Target esterase from a Verrucomicrobiota bacterium: MRTHLAYENVIVRDVFDLARSECSTHRVAVCGASLGAYHAANIAFKYPDAVSHLISLSGAFEIGDFFDGYHDDNIYFNSPYEYLPNISDPWKFNHMGIILGTGEWDNTRHESMRLSGILNAKGIRHWLDDRKWCGHEWTYWRDMLPYYLSKI

Starting minibinder, 77 residues: PKVYLLEVVIVGDIIIFFFLAERPDGSPFPVAFAESYDDLDDDSPVSPDNDSDEALERLLAILFPGDPVISPGYRRR

This is the structural model for those sequences.
Amino acid sequence: MRTHLAYENVIVRDVFDLARSECSTHRVAVCGASLGAYHAANIAFKYPDAVSHLISLSGAFEIGDFFDGYHDDNIYFNSPYEYLPNISDPWKFNHMGIILGTGEWDNTRHESMRLSGILNAKGIRHWLDDRKWCGHEWTYWRDMLPYYLSKI
Amino acid sequence: PKVYLLEVVIVGDIIIFFFLAERPDGSPFPVAFAESYDDLDDDSPVSPDNDSDEALERLLAILFPGDPVISPGYRRR
């Protein structure tokens, strides 16, 4: 959890400001692979006004496993699986393009499927791209990222 | 797409790549890509323990096989 908060501080304080100074836009596409995708997704769902897109490459969203039953409010508010089902204002994500990329042989595939199910239940638009013959490897992610960037 | 690297930040075991990607019409859009060192150990060509400049160059070559352009004001922290 401390690592995500440090990531969040850099994004909120430095990257969002740099994006505004280098481009005419106030919104950033946030991306990541595996655990990096969790960090990107948590930022996108916590700061939707600053995010134009979320691109998840084989996202690893089941962070509760790291806490062995321990739970507090800080874990809840940084767990998309937990807070997203309970939001009452899902329209705040309507501008956001959300891509969840995964593969049929990827051991984290069920984590992207679960997030997609939560997003569907809240009416949040997204693209779940479940790719054939792809696994949890950089050999697939290095093709996926340029492809997804070309679509946004 | 062509990319213009603006900033790389290492925070704990996370590497953040901040860059501009170019749409087909040439208009730029900002991207922040997060990579965790825990994911890198399995099949990544880089290590967090190595020369960070060399490791960064190898990772960028994999992610963006075209030559990334380092923009004015690029910094690494």

The site centered on a target strand, where Ala29 and Cys31 formed backbone hydrogen bonds with Pro30, Ala32 and Ala34 in the binder's third strand. The binder's first and second strands covered a helical surface that included target Tyr7, Val10 and Leu18, while its helix met target Trp138 and Arg142. All structures and binding effects described here were computed, and none was measured. Each trial was compared with the parent sequence, meaning the best design up to that point.

Trial 1 introduced D13T, and the binder was predicted to hold more loosely than the parent sequence. Binder Asp13, in a loop, had only grazed target Thr3. The variant could not be placed reliably on the target, so the contacts did not explain the loss, although aspartate often suits turns better than branched threonine does. The mutation was dropped.

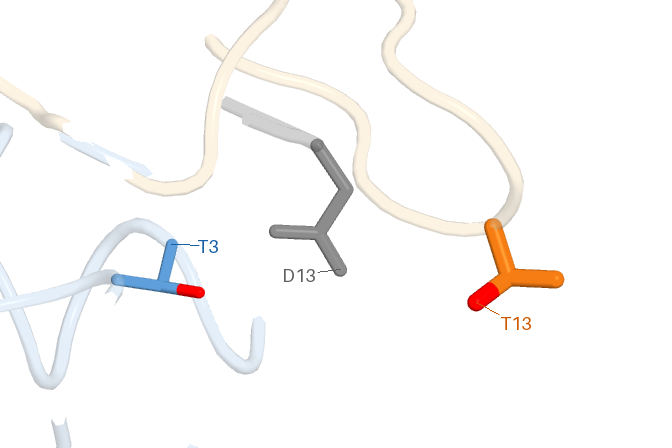
D13T near target Thr3, with the variant laid onto the parent's pose, the old side chain in gray, the new one in orange and the target in blue. Dashes in these pictures mark polar contacts in a single prediction; only those that persist from model to model count as bonds in the text.

When R77M was modeled in trial 2, the stability of the complex was essentially unaffected. Arg77, in the binder's fourth strand, had formed a salt bridge with target Asp14, whereas methionine lay against target Val10. The nonpolar contact may have compensated for the lost charge pair. Arg77 was retained.

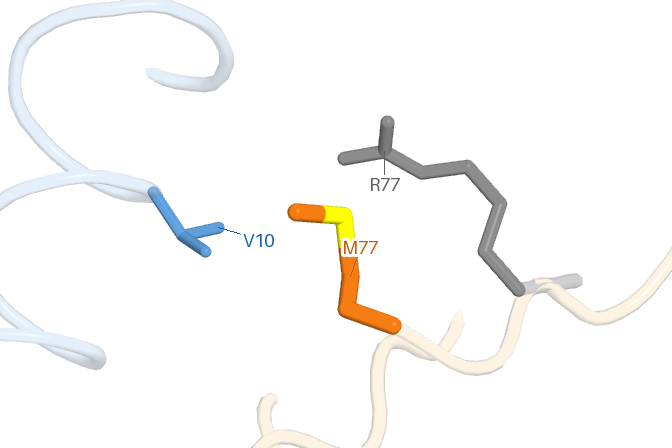
R77M beside target Val10, with the old binder laid onto the new pose.

In trial 3, the computed effect of I16H relative to the parent sequence was positive for binding. Ile16, in the binder's second strand, had rested against target Tyr7 and Val10, while histidine only brushed Tyr7. Elsewhere, binder Ala34 gained a backbone hydrogen bond with target Ala33, and binder Asp41 met target Trp138 and hydrogen-bonded to its backbone. Some peripheral contacts were lost, but the benefit may have come from this improved seating of the binder. I16H was carried forward.

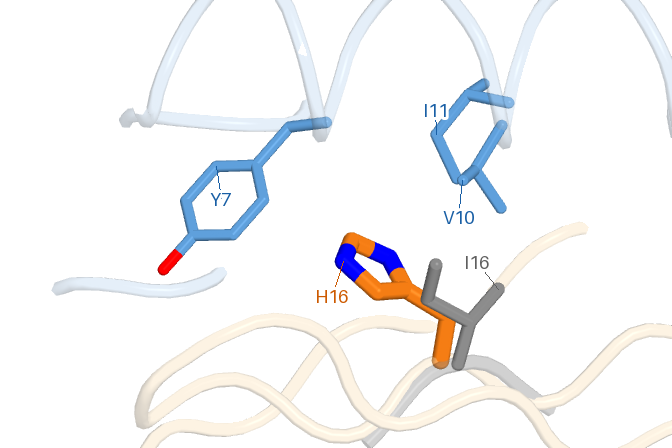
I16H with target Tyr7, Val10 and Ile11.

Predicted binding after D41P, in trial 4, was stronger. This binder loop position stayed against target Trp138 but gave up its hydrogen bond, and the bond between binder Ala34 and target Ala33 also lapsed. Binder Pro1 gained contact with target Pro146 and Leu149. Proline's rigid, nonpolar ring may have suited the tryptophan in this sequence context. D41P was carried forward.

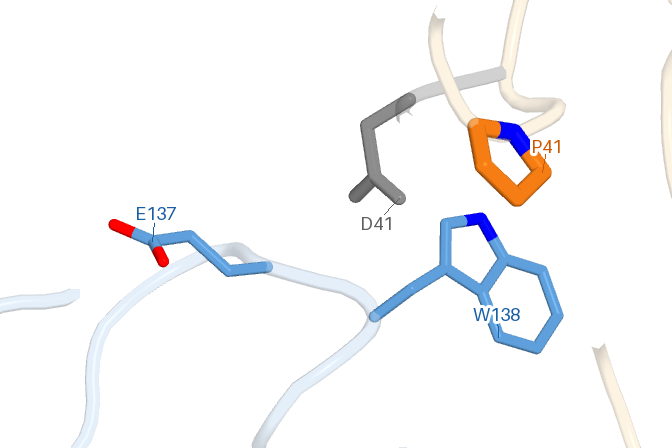
D41P with target Glu137 and Trp138.

Trial 5 introduced E35V, giving a binder expected to be tighter than the parent sequence. Glu35, in the binder's third strand, had touched target Ala33 and Trp138 and hydrogen-bonded to the Ala33 backbone. Valine kept only the Trp138 contact, while binder His16 gained a hydrogen bond to target Tyr7 and binder Phe33 reached target Ala33. Valine favors strands and may also have spared the cost of partly burying a charge. E35V was carried forward.

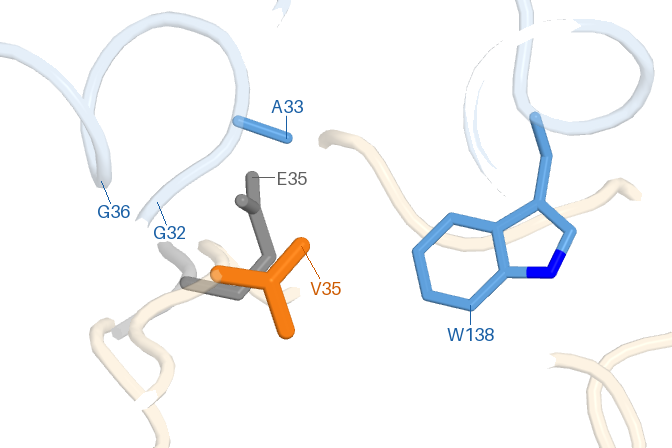
E35V with target Gly32, Ala33, Gly36 and Trp138.

When P1M was modeled in trial 6, the complex was about as stable as before. At the binder's N-terminus, proline had touched target Pro146, and the longer methionine reached target Leu149 and Ser150 instead. This appeared to exchange one peripheral contact patch for another of similar value. Pro1 was retained.

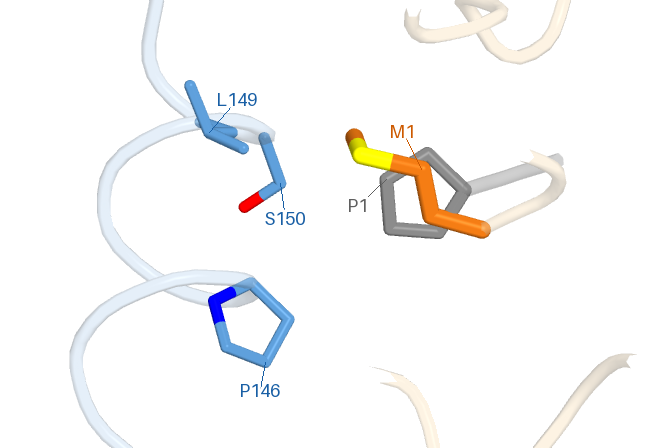
P1M with target Pro146, Leu149 and Ser150.

Trial 7 combined A34S, P41F and L63V, and the computed effect was strongly negative for binding. In the binder's third strand, Ser34 preserved alanine's backbone bonds and its contact with target Gly36. Binder Phe41, however, lost the loop position's hold on target Trp138, and Val63 in the binder helix kept Trp138 but no longer reached target Arg142. The hydrogen bond from binder His16 to target Tyr7 also disappeared. Poorer packing around the tryptophan was a plausible cause, but no mutation was tested alone. None was kept.

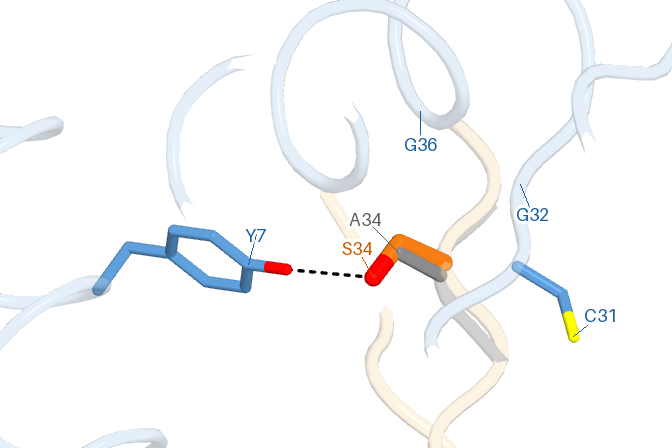
A34S with target Tyr7, Cys31, Gly32 and Gly36.

Predicted binding after F19L, P30N and F64W, in trial 8, was about the same. Leu19, in the binder's second strand, lost phenylalanine's contact with target Leu149. Binder Asn30 maintained the strand pairing with target Ala29 and added a hydrogen bond to the backbone of target Leu18. In a binder loop, Trp64 retained target Leu145 and Leu149 but lost Pro146. Gains and losses may have canceled, and the parent sequence stood.

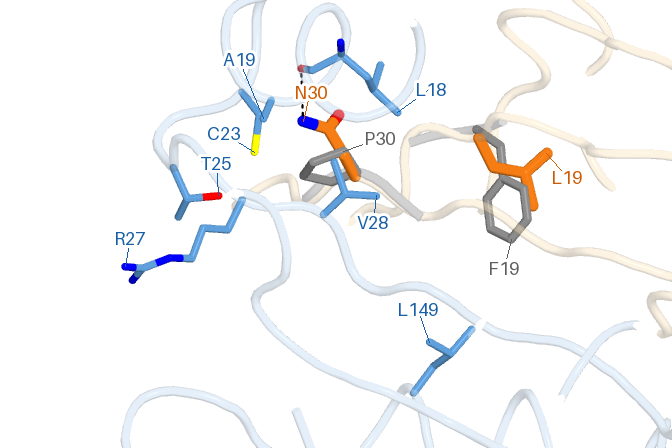
P30N and F19L with target Leu18, Ala19, Cys23, Val28 and Leu149.

Trial 9 introduced A34K, and predicted binding was on par with the parent sequence. The binder's backbone bonds to target Cys31 and Ala33 persisted, and lysine extended beyond target Gly36 to His39 and Ala40. Binder His16 meanwhile lost its hydrogen bond to target Tyr7. The position seemed to contribute mainly through its backbone, with room for a longer side chain. Ala34 was retained.

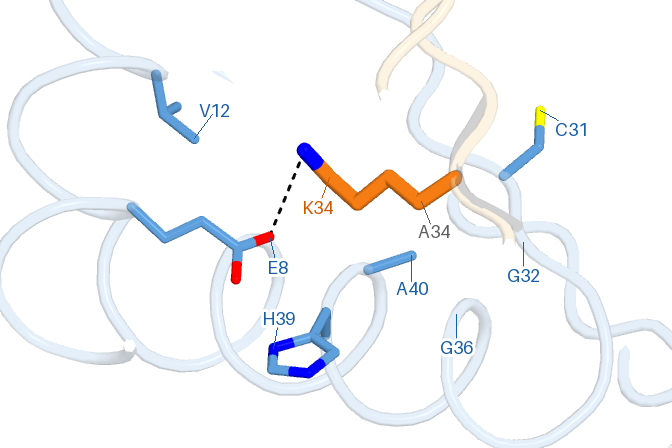
A34K with target Cys31, Gly36, His39 and Ala40.

When the reversion P41D was modeled in trial 10, the stability of the complex changed little. Aspartate lay against target Trp138, as proline had. Proline's advantage in trial 4 had arisen while the binder still carried Glu35, so one possible reading was that aspartate became acceptable once that other acidic group near the tryptophan was gone. Pro41 was retained.

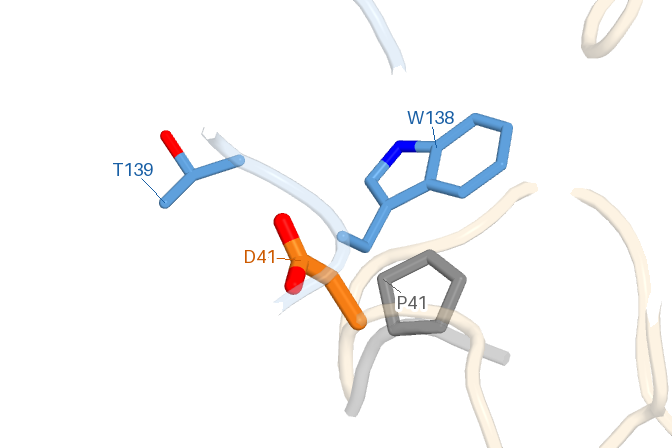
P41D with target Trp138 and Thr139.

In trial 11, the computed effect of F33W against the parent sequence was neutral for binding. Phe33, in the binder's third strand, contacted target Cys31, Gly32, Ala33, Trp138 and Leu145. Tryptophan kept all of these and also reached target Leu57. This largely nonpolar patch apparently accepted either aromatic ring without rewarding the extra size. Phe33 was retained.

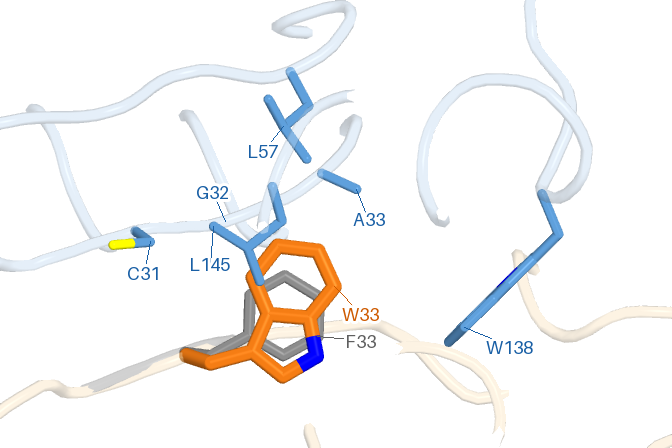
F33W with target Cys31, Leu57, Trp138 and Leu145.

Predicted binding after A32T, F33R and L59F, in trial 12, was far weaker. In the parent sequence, binder Ala32 paired with target Ala29 and Cys31, binder Phe33 occupied the nonpolar patch, and Leu59 in the binder helix touched target Trp138. No dependable bound arrangement emerged for the variant. Placing charged arginine in that patch was a likely liability, although added bulk at the other positions could also have contributed. All three mutations were dropped.

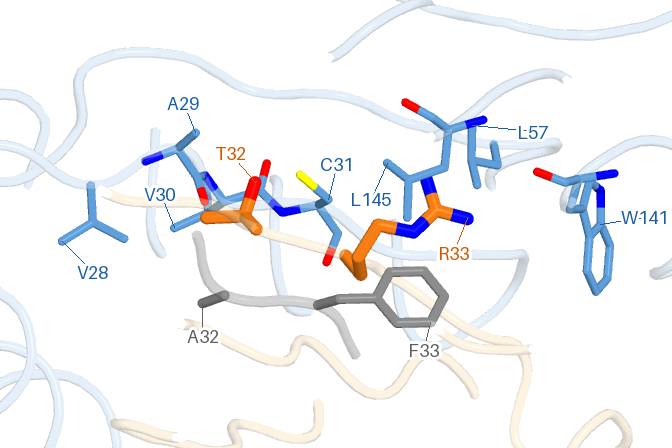
F33R and A32T with target Ala29, Cys31, Leu57, Trp141 and Leu145, with the variant laid onto the parent's pose.

Trial 13 combined P1I, V35L and D39L, and the binder was predicted to be much looser than the parent sequence. Binder Ile1 kept target Pro146 and added Leu149, and binder Leu39, in a loop, met target Trp141 as aspartate had. Binder Leu35 only skimmed target Ala33 and Trp138, where valine had sat firmly against the tryptophan. A poorer fit there, or the loss of a polar loop residue, might have been responsible, but the effects were not separated. None was kept.

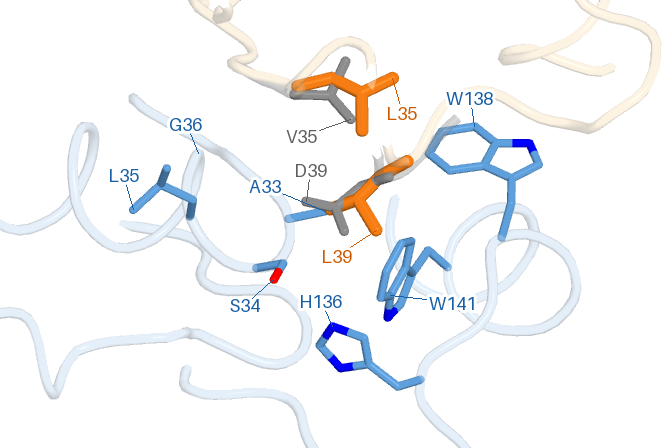
D39L and V35L with target Ala33, Ser34, Trp138 and Trp141.

When R75Y was modeled in trial 14, the complex was neither clearly stabilized nor destabilized. Neither side chain at this position in the binder's fourth strand made lasting contact with the target, consistent with the neutral result. Shifts elsewhere, including binder Asp39 moving from target Trp141 to Ser34, had no evident net effect. Arg75 was retained.

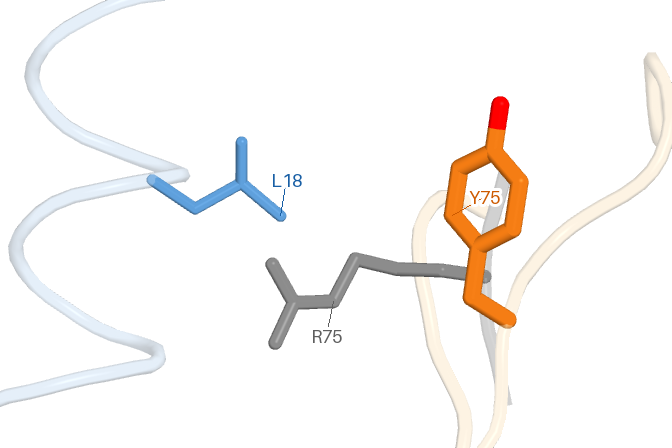
R75Y with target Leu18.

Trial 15 combined P28R, V31A and I62S, and the computed effect was positive for binding. In the binder's third strand, Arg28 loosened proline's contact with target Cys23, and Ala31 touched target Ala29 where valine had touched Leu149. In the binder helix, Ser62 replaced isoleucine's packing against target Trp138 and Arg142 with a hydrogen bond to Trp138. Binder Leu63 also reached target Trp141, and binder Asp39 hydrogen-bonded to target Ser34. The smaller side chains may have let the surfaces settle together, though no single mutation could be credited. All three were carried forward.

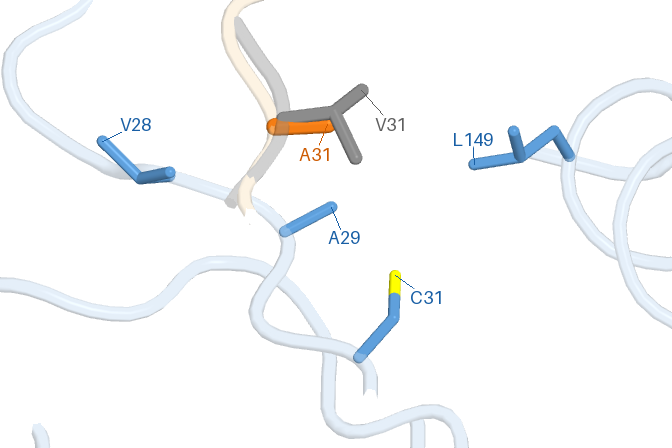
V31A with target Val28, Ala29, Cys31 and Leu149.

Predicted binding after L6R, in trial 16, was essentially unchanged. In the binder's first strand, arginine preserved leucine's contact with target Leu18 and added a salt bridge to target Glu22. Such surface charge pairs compete with water, which may explain the lack of benefit. Leu6 was retained.

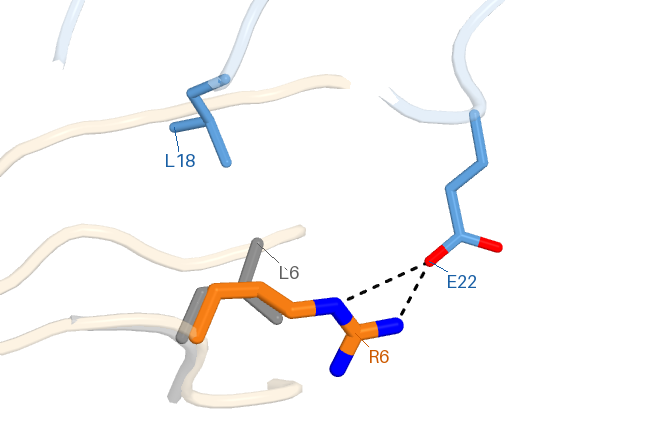
L6R with target Leu18 and Glu22.

The best design overall was that of trial 15, carrying I16H, P28R, V31A, E35V, D41P and I62S. It ranked far above the start in predicted binding, and its interface was modeled with confidence.

Final sequence: PKVYLLEVVIVGDIIHFFFLAERPDGSRFPAAFAVSYDDLPDDSPVSPDNDSDEALERLLASLFPGDPVISPGYRRR

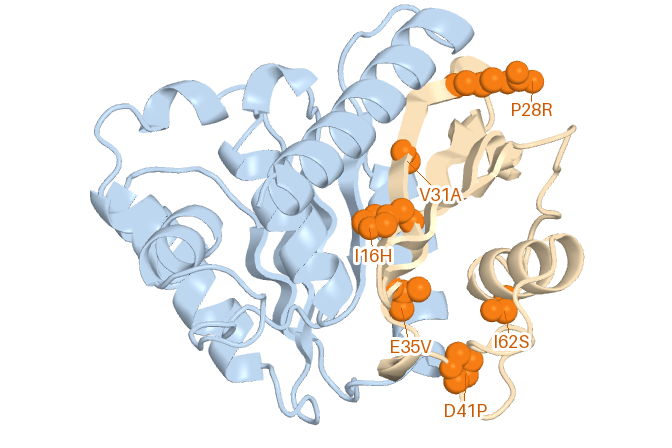
The whole final complex, with the target in pale blue, the binder in pale orange and side chains that differ from the start as orange spheres.

Taken together, the predictions favored a binder whose positions 30, 32 and 34 paired through the backbone with target Ala29, Cys31 and Ala33. Along that binder strand, they supported an aromatic ring at 33 and preferred compact valine to glutamate at 35. Target Trp138 was surrounded by binder Val35, Leu40, Pro41, Leu59 and Leu63, with a hydrogen bond from Ser62, although aspartate also served at 41 once Val35 was present. Small residues at binder positions 31 and 62 were favored as a set with Arg28. On the flanks, binder His16 was preferred to isoleucine beside target Tyr7, binder Phe18 covered target Ile11, Val15 and Leu18, and binder Phe29 and Phe64 covered target Leu149.

Peripheral salt bridges and larger side chains at binder positions 1, 33 and 34 offered little predicted benefit. The predictions argued against threonine at binder position 13 and, with the caution that these were tested only in combinations, against arginine at 33, bulkier residues at 35 and 41, and a shorter one at 63.